# Mutating an antibody Fv against an ANTAR domain-containing protein

The target is an ANTAR domain-containing protein.

Target sequence: MTAHEDIRDPSVERDQLRRAMETLPVIEQAKGMLMVLRGWSAEQAFAALKSISQHTNVKLHDVATVIVASGSHVEPPLPDPEAVRAVLDETRRSVLGSSFGE

Starting Fv, with VH and VL each numbered sequentially: VH: EVQLQQSGPDLVKPGASVKISCKTSGYTFTDYLMHWVKQSHGKSLEWIGGIYPKNGETSYNQKFKDKATMTVDKSSSTGYMELRSLTSEDSAVYYCTRVRKPGKSSYILAYWGQGTLVTVSS VL: DIQMTQTTSSLSASLGDRVTITCSASQGIFGFLNWYQQKPDGTVKLLIYYKKLLASGVPSRFSGSGSGTDYSLTISNLEPEDIATYYCQQGYSTSLTFGGGTKLEIK

Computed backbone of the complex, before any changes:
């Protein structure tokens, strides 16, 4: 922004950048994990997350939270254990090739 | 009131088959997974598998994949488990269970039948 | 499969005692740990799910705790009806597994 009035407050921008670095969006973390697991593009990984969300009726952010927690061996901070299990089952089915019903 | 009423005890010969029933009431049968659990005398509980009555989808413990077959009859709200090629190692009490919440992924066995004793005599 | 271990197979305690039963998993199970009570007549009921949540109708003297691989069931103020065998069960993997059980006797 040349010759522009800088409408950004430097301290606000620093705080926003700090929060982004401290709380890297969990959806991006989950995409990265799926990209490594399957050799997928970011678009394919995101489509898989959306598909898991749709099949489980669990919000996309929560789906990502479960996947990141599981991959990091950390307990998901979500209160609904059946929803967490549903995401894990669908992830195993759609990403890892496992199936509940055959 | 949720109830799971299992068929009575069976005394069977080696090599035969047995089919245990689990008649349910007090809930929408098709909405909840049914799991089956084995308890050998003096031993721990073993998960056999689960069936989703809405569409008949099953998941089996690999140990029981060639031993047990789970089915349902939606019209009578009854689950079944058939054990084939019986040996003395199949002598046990068998439980049907219903999960806590509806859907395909519940693992919390909230309601249990009274158990069915199967004795395989040699 | 995830192996569940209850190292104490039998436990004696007096009425009114505080009793702790332990359960460990061969890998992290992320709080997917349930406790069941089996009475001497074979009747089984759910006591605790998701490591610490009480099932419907379960007295508040029962509590659960733990994380990672290590979990426990605590019974405060032991009562005669608590004569039973207690099983832990993990639900993290697609194949559900149970601990070997801890038989509680009251002296």
């Amino acid at each position: 922004m040349t010759a522009h009035e800088d409408i950004r407050d430097p301290s606000v921008e620093r705080d926003q950048l700090r929060r982004a670095m401290e709380t890297l969006p969990v959806i991006e973390q989950a995409k990265g994990m799926l990209m490594v697991l399957r050799g997928w593009s970011a678009e394919q990984a995101f489509a898989a997350l959306k598909s898991i969300s749709q099949h489980t009726n669990v919000k996309l952010h929560d789906v990502a939270t479960v996947i990141v927690a599981s991959g990091s061996h950390v307990e998901p901070p979500l209160p609904d254990p059946e929803a967490v299990r549903a995401v894990l089952d669908e992830t195993r089915r759609s990403v890892l090739g496992s199936s509940f019903g055959e | 009131e949720v109830q799971l009423q299992q068929s009575g005890p069976d005394l069977v010969k080696p090599g035969a088959s047995v089919k245990i029933s689990c008649k349910t009431s007090g809930y929408t049968f098709t909405d909840y997974l049914m799991h089956w659990v084995k308890q050998s005398h003096g031993k721990s509980l073993e998960w056999i598998g689960g069936i989703y009555p809405k569409n008949g989808e099953t998941s089996y413990n690999q140990k029981f994949k060639d031993k047990a077959t789970m089915t349902v009859d939606k019209s009578s709200s009854t689950g079944y488990m058939e054990l084939r090629s019986l040996t003395s190692e199949d002598s046990a009490v068998y439980y049907c269970t219903r999960v806590r919440k509806p859907g395909k992924s519940s693992y919390i066995l909230a309601y249990w039948g009274q158990g069915t004793l199967v004795t395989v005599s040699s | 499969d995830i192996q569940m271990t209850q190292t104490t197979s039998s436990l004696s305690a007096s009425l009114g005692d505080r009793v702790t039963i332990t359960c460990s998993a061969s890998q992290g199970i992320f709080g997917f740990l349930n406790w069941y009570q089996q009475k001497p007549d074979g009747t089984v009921k759910l006591l605790i799910y998701y490591k610490k949540l009480l099932a419907s109708g379960v007295p508040s003297r029962f509590s659960g705790s733990g994380s990672g691989t290590d979990y426990s069931l605590t019974i405060s103020n032991l009562e005669p009806e608590d004569i039973a065998t207690y099983y832990c069960q993990q639900g993290y993997s697609t194949s559900l597994t149970f601990g070997g059980g801890t038989k509680l006797e009251i002296k």

Every structure and every change in binding described here comes from computation, and none has been measured.

1. VH R100, in CDR-H3, forms a salt bridge with target E82. What follows from changing R to L at position 100? The modelled interaction gets weaker, so the starting design remains the running best. The variant cannot be placed reliably on the target, which leaves its contacts unknown. Leucine has no charge to offer a carboxylate, and losing the salt bridge is the likely cost.

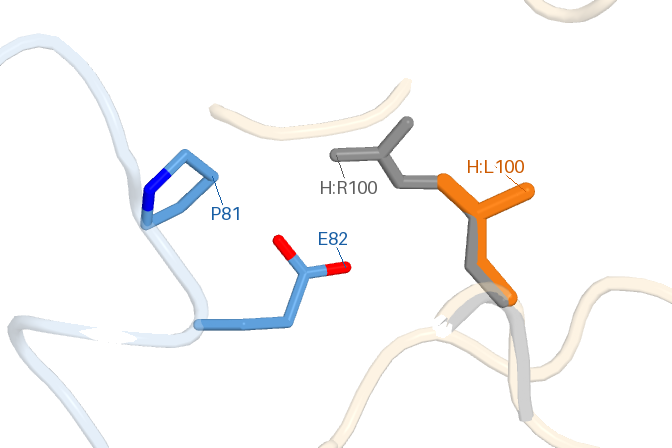
R to L at VH position 100 is overlaid on the earlier design's pose, with the old side chain gray, the new one orange, and target P81 and E82 blue. Here and below, any dashes link polar atoms that lie close in one sampled model; the text goes by what most predictions agree on, which may be fewer bonds.

2. In CDR-L1, VL G28 has no stable contact, while VL F30 lies against target H73, V74 and E75. How does the design fare with G to Q at position 28 and F to I at position 30? It outperforms the start in silico and becomes the running best. VL Q28 rests against target H73 and hydrogen bonds to its backbone, while VL I30 keeps the old partners and adds target S70. Broader coverage of this patch probably helps, though neither mutation can be credited alone.

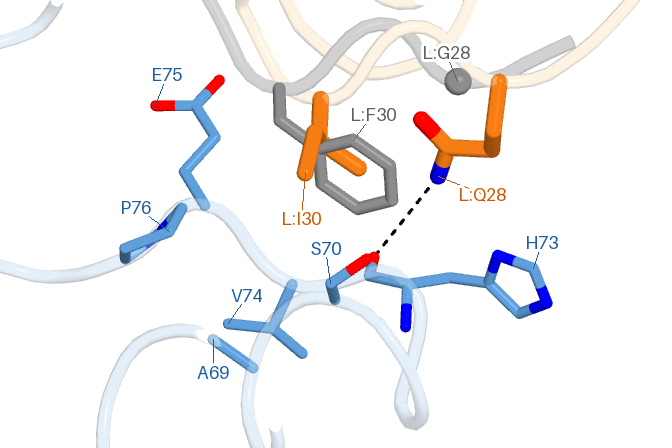
G to Q at VL position 28 and F to I at VL position 30 are shown beside target S70, H73, V74 and E75.

3. VH L33, in CDR-H1, touches target F100, and the backbone of VL S93, in CDR-L3, hydrogen bonds to target R85. What happens with L to A at VH position 33 and S to G at VL position 93? The modelled interaction gets stronger, and both mutations are carried forward. VH A33 has no lasting contact, VL G93 keeps the backbone bond, and VL T94 now meets target R92. VH S106 and VH I108 lose contacts with target E82 and P81, respectively. These changes do not readily explain the gain.

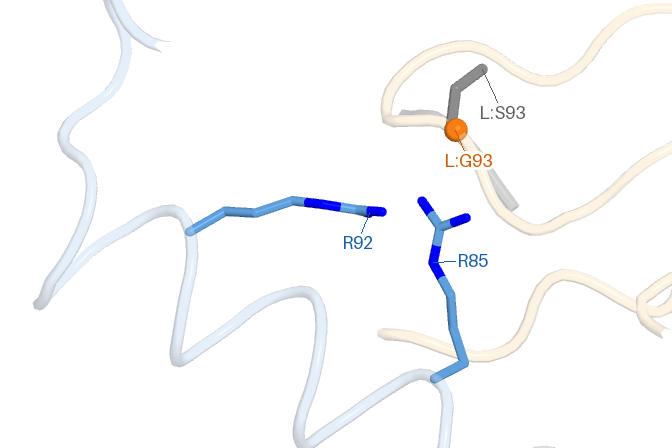
S to G at VL position 93 is shown with target R85 and R92.

4. VH R100 pairs with target E82, while VH S105, also in CDR-H3, sits against target R85, A86 and D89 and hydrogen bonds to the last. What comes of R to K at position 100 with S to F at position 105? This variant underperforms by a wide margin in silico and is dropped. VH K100 only grazes target E82, and VH F105 touches target A86 and D89 without the hydrogen bond. Lysine may lack arginine's reach, and the ring may be too bulky beside the helix, but this round cannot separate the two.

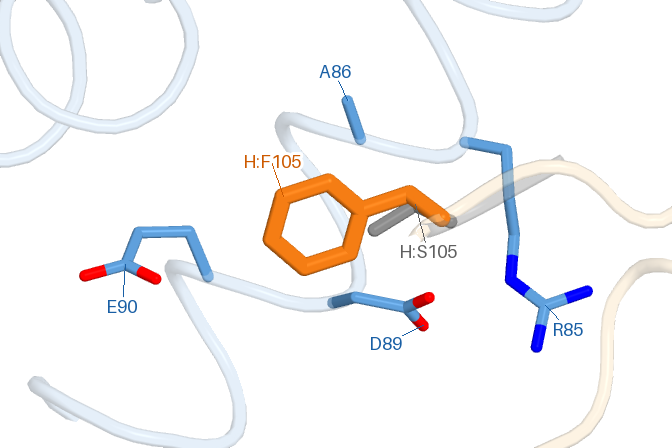
S to F at VH position 105 is shown with target R85, A86 and D89.

5. VL Y50, in CDR-L2, leans on target P81. What is the effect of Y to F at position 50, which removes its hydroxyl? Predicted binding is about the same, and the running best keeps tyrosine. VL F50 still meets target P81 and also touches target E75. At this stage the ring, a good partner for proline, seems to be the useful part.

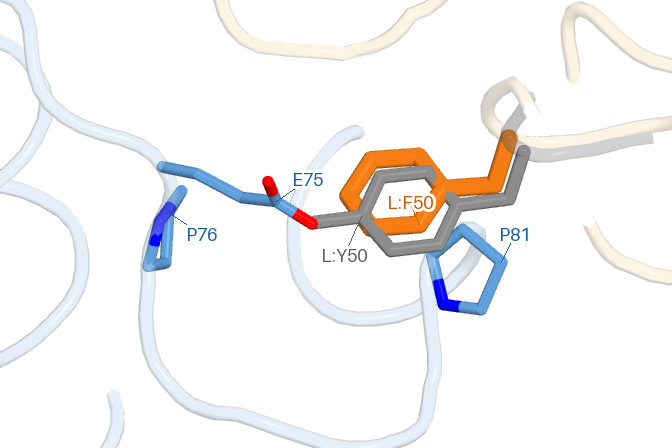
Y to F at VL position 50 is shown near target E75, P76 and P81.

6. VH K101, in CDR-H3, makes a salt bridge with target D80 and lies against target E82. How does K to S at position 101 turn out? The modelled interaction weakens, so lysine stays. VH S101 hydrogen bonds to target E82 through both backbone and side chain, but the salt bridge is gone. On this acidic patch, neutral hydrogen bonds apparently do not replace a positive charge.

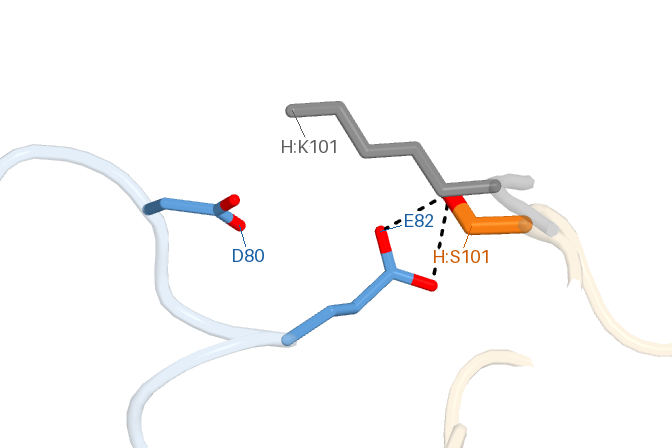
K to S at VH position 101 is shown with target D80 and E82.

7. VH S105 contacts target R85, A86 and D89, and VL T94, in CDR-L3, contacts target R92. What do S to M at VH position 105 and T to S at VL position 94 do? Together they underperform the running best in silico, and neither is kept. VH M105 only brushes target R85 and D89, and VL S94 makes glancing contact with target R85, R92 and E102. Looser packing at either site could be responsible.

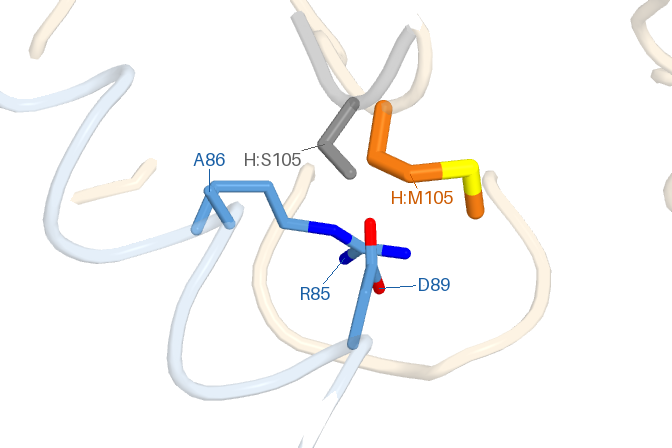
S to M at VH position 105 is shown beside target R85, A86 and D89.

8. VL F32, in CDR-L1, rests on target V84, R85 and L88. What results from F to L at position 32? The modelled interaction gets much stronger, making this the running best. VL L32 touches only target V84, but VL Y50 gains a hydrogen bond to the backbone of target L78 and contact with P79, and VH I108 returns to target P81. VL I30 and VL T94 lose contact with target E75 and R92, respectively. The smaller side chain plausibly lets neighbouring loops settle against the target's L78 to P81 stretch.

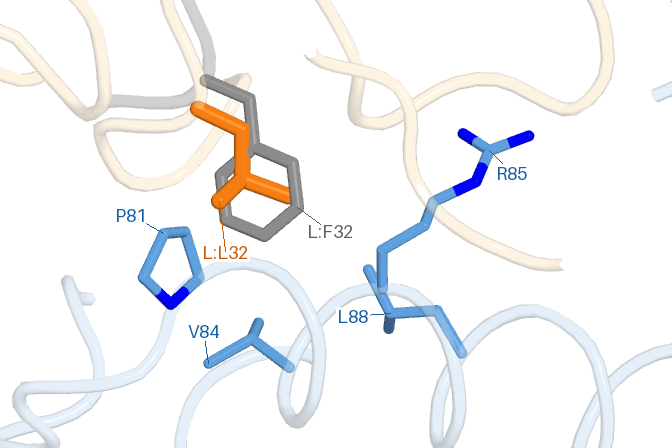
F to L at VL position 32 is shown among target P81, V84, R85 and L88.

9. VL T94 now hydrogen bonds to target R85 through its backbone. What does T to K at position 94 bring? Performance in silico is essentially unchanged, and threonine is retained. VL K94 makes the same bond, although VL Y92 loses its own backbone bond to target R85. A contact made by the main chain probably depends little on this side chain.

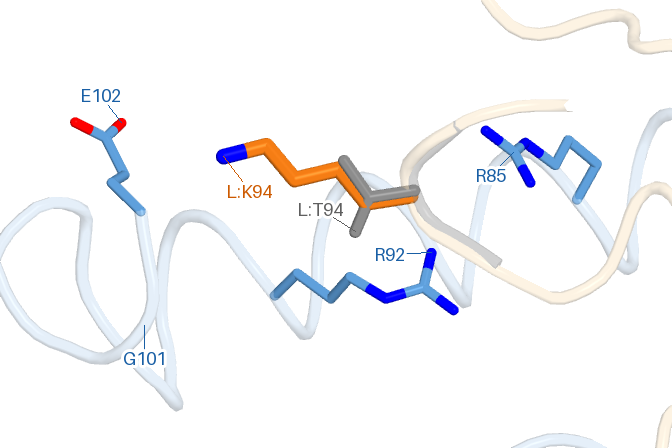
T to K at VL position 94 is shown near target R85, R92 and E102.

10. VH Y107, in CDR-H3, lies against target P81 and R85, while VL G31, in CDR-L1, hardly reaches target E75. How do Y to V at VH position 107 and G to Y at VL position 31 fare? The pair weakens the modelled interaction and is set aside. VH V107 keeps only target R85. VL Y31 gains contact with target E75 and L78, but VL Q28 shifts from target H73 to A69. Either the missing ring at target P81 or the rearranged CDR-L1 contacts could outweigh the new packing.

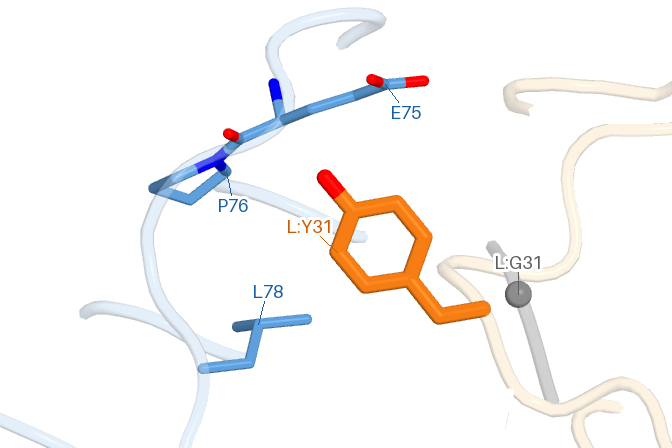
G to Y at VL position 31 is shown with target E75, P76 and L78.

11. VH S106, in CDR-H3, just skims target E82, and VL I30 sits against target H73, V74 and P76. What happens with S to K at VH position 106 and I to N at VL position 30? The modelled interaction becomes far weaker, and the running best stands. VL N30 hydrogen bonds to target S70 and the V74 backbone. VH K106, however, lands near the positive target R85, and neighbouring VH S105 loses much of its contact with the helix. Charge repulsion is a likely contributor, though the polar swap in VL may also cost something.

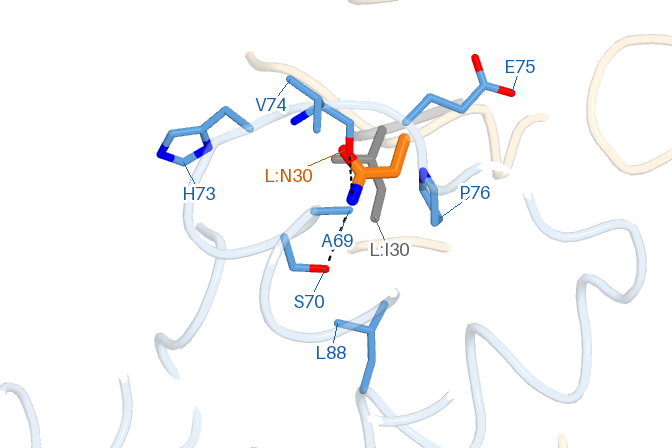
I to N at VL position 30 is shown among target S70, H73, V74, E75 and P76.

12. VH Y107 touches target P81 and R85, while VL Y50 touches target P79 and P81 and bonds to the L78 backbone. What follows from Y to A at VH position 107 and Y to R at VL position 50? The variant underperforms in silico, so both tyrosines stay. VH A107 contacts only target R85. VL R50 bonds to the backbones of target P76 and L78 and keeps P81, but loses P79. The target's prolines may be better served by aromatic rings than by extra hydrogen bonding.

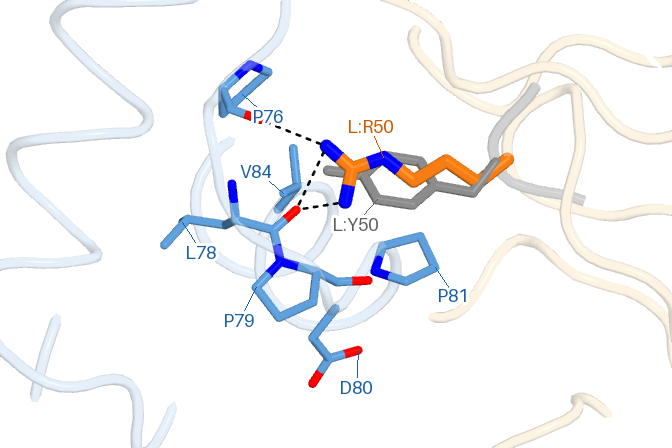
Y to R at VL position 50 is shown beside target P76, L78, P79 and P81.

13. VH K101 pairs with target D80 and touches E82, and VL I30 meets target H73, V74 and P76. What is the outcome of K to G at VH position 101 with I to F at VL position 30? In silico it falls far behind the running best and is discarded. VH G101 offers only a backbone bond to target E82. VL F30 adds target E75, but VL Q28 loses target H73, and VH K104 comes near the like-charged target R93. The missing salt bridge probably matters, as in round 6, with the other shifts perhaps adding to the loss.

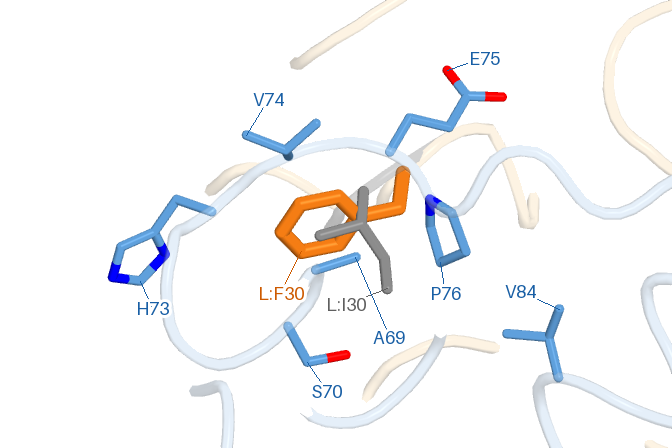
I to F at VL position 30 is shown with target H73, V74, E75 and P76.

14. VH S105 nestles against target R85, A86 and D89, hydrogen bonding to D89. How does S to T at position 105 compare? The modelled interaction holds about level, and serine remains. VH T105 touches the same residues without the hydrogen bond, which suggests that the bond contributes little.

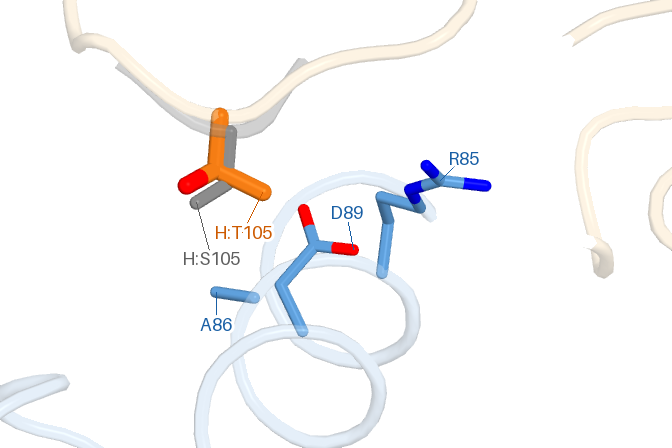
S to T at VH position 105 is shown with target R85, A86 and D89.

15. VL G93 and VL T94 both bond to target R85 through their backbones. What do G to L at position 93 and T to G at position 94 produce? A weaker modelled interaction results, and neither is adopted. VL L93 keeps its bond and reaches target R92, but VL G94 scarcely meets target R85, and VL Y92 loses its bond to that arginine. Moving the glycine may reshape the loop so that its backbone holds the arginine less well.

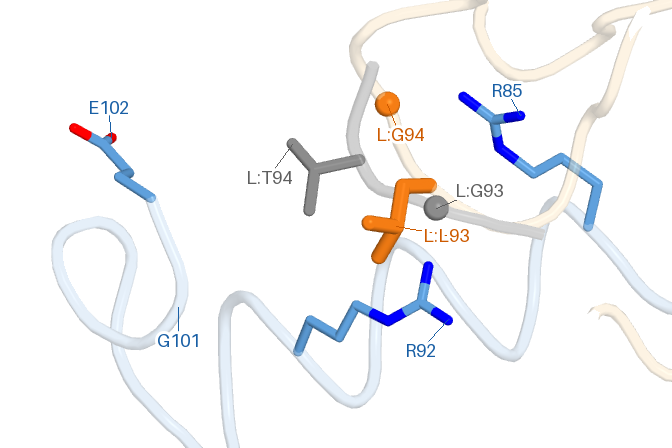
G to L at VL position 93 and T to G at VL position 94 are shown near target R85 and R92.

16. VL L32 touches target V84, and the VL G93 backbone bonds to target R85. What about L to F at position 32 with G to W at position 93? This combination greatly underperforms in silico and is not kept. VL F32 regains target R85 and L88, while VL Y50 loses target L78 and P79. VL W93 loses the backbone bond and only grazes target R85 and R92. Undoing round 8 could explain much of the drop, so tryptophan's share is uncertain.

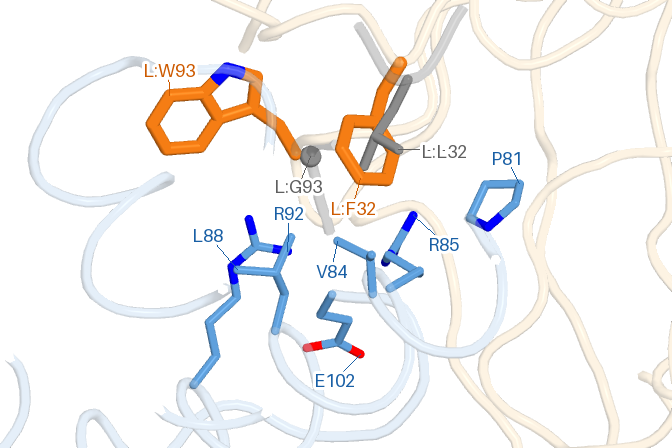
L to F at VL position 32 and G to W at VL position 93 are shown with target V84, R85, L88 and R92.

17. VH S106 has only faint contact with target E82, and VL L32 rests on target V84. How do S to L at VH position 106 and L to K at VL position 32 work out? The modelled interaction gets much weaker, leaving the running best in place. No dependable arrangement of the complex emerges, so contacts cannot supply a reason. Burying a charge against valine would be expected to hurt, though the larger VH residue may also fit poorly.

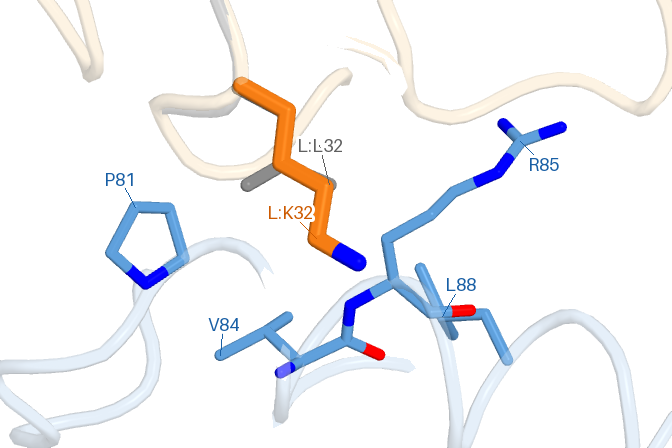
L to K at VL position 32 is overlaid on the earlier design's pose, beside target P81, V84, R85 and L88.

18. VH S105 touches target R85, A86 and D89 and hydrogen bonds to D89. What happens with S to A at position 105? The two designs perform about equally in silico, and the running best is unchanged. VH A105 contacts only target A86. Taken with the threonine result, this suggests that a small residue suffices here, with or without the hydrogen bond.

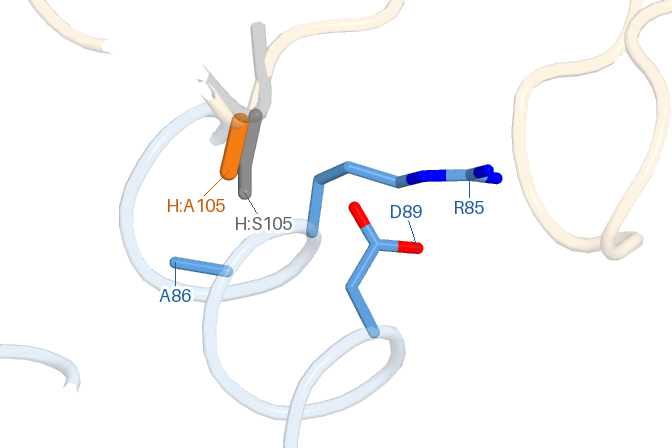
S to A at VH position 105 is shown beside target R85, A86 and D89.

The overall best is the design from round 8, which far outperforms the start in silico and has a confidently predicted interface. In VH it carries L to A at position 33. In VL it carries G to Q at position 28, F to I at position 30, F to L at position 32 and S to G at position 93.

Final sequences: VH: EVQLQQSGPDLVKPGASVKISCKTSGYTFTDYAMHWVKQSHGKSLEWIGGIYPKNGETSYNQKFKDKATMTVDKSSSTGYMELRSLTSEDSAVYYCTRVRKPGKSSYILAYWGQGTLVTVSS VL: DIQMTQTTSSLSASLGDRVTITCSASQQIIGLLNWYQQKPDGTVKLLIYYKKLLASGVPSRFSGSGSGTDYSLTISNLEPEDIATYYCQQGYGTSLTFGGGTKLEIK

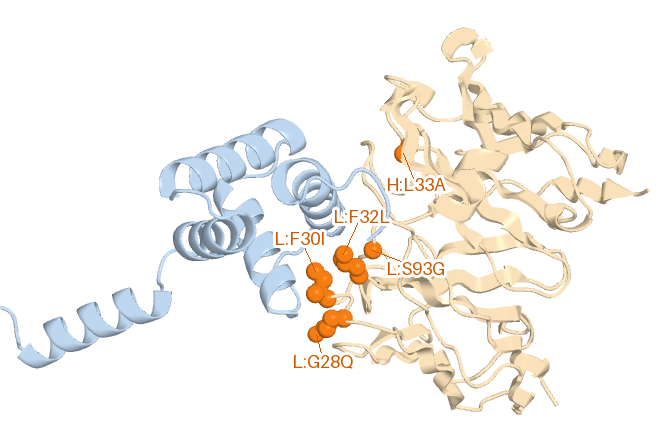
The whole final complex is shown with the target pale blue, the binder pale orange and the side chains that differ from the start as orange spheres.

Against this target, the predictions favor positive charge facing its D80 and E82, supplied by VH K101 and VH R100. They favor leucine over phenylalanine at VL position 32, against target V84, the one gain traced to a single mutation. Aromatic rings at VH position 107 and VL position 50 appear to suit target P81, while VL Q28 and VL I30 suit the target loop from H73 to P76, although that evidence comes mostly from paired mutations. VL K51 pairs with target E75, and the backbone of VL positions 91 to 94 holds target R85, with glycine at VL position 93. Serine, threonine and alanine serve about equally at VH position 105.

The predictions argue against removing either CDR-H3 salt bridge. More tentatively, since these changes came in pairs, they disfavor bulk at VH position 105 or VL position 93, a positive charge at VH position 106 beside target R85, and a charged residue at VL position 32.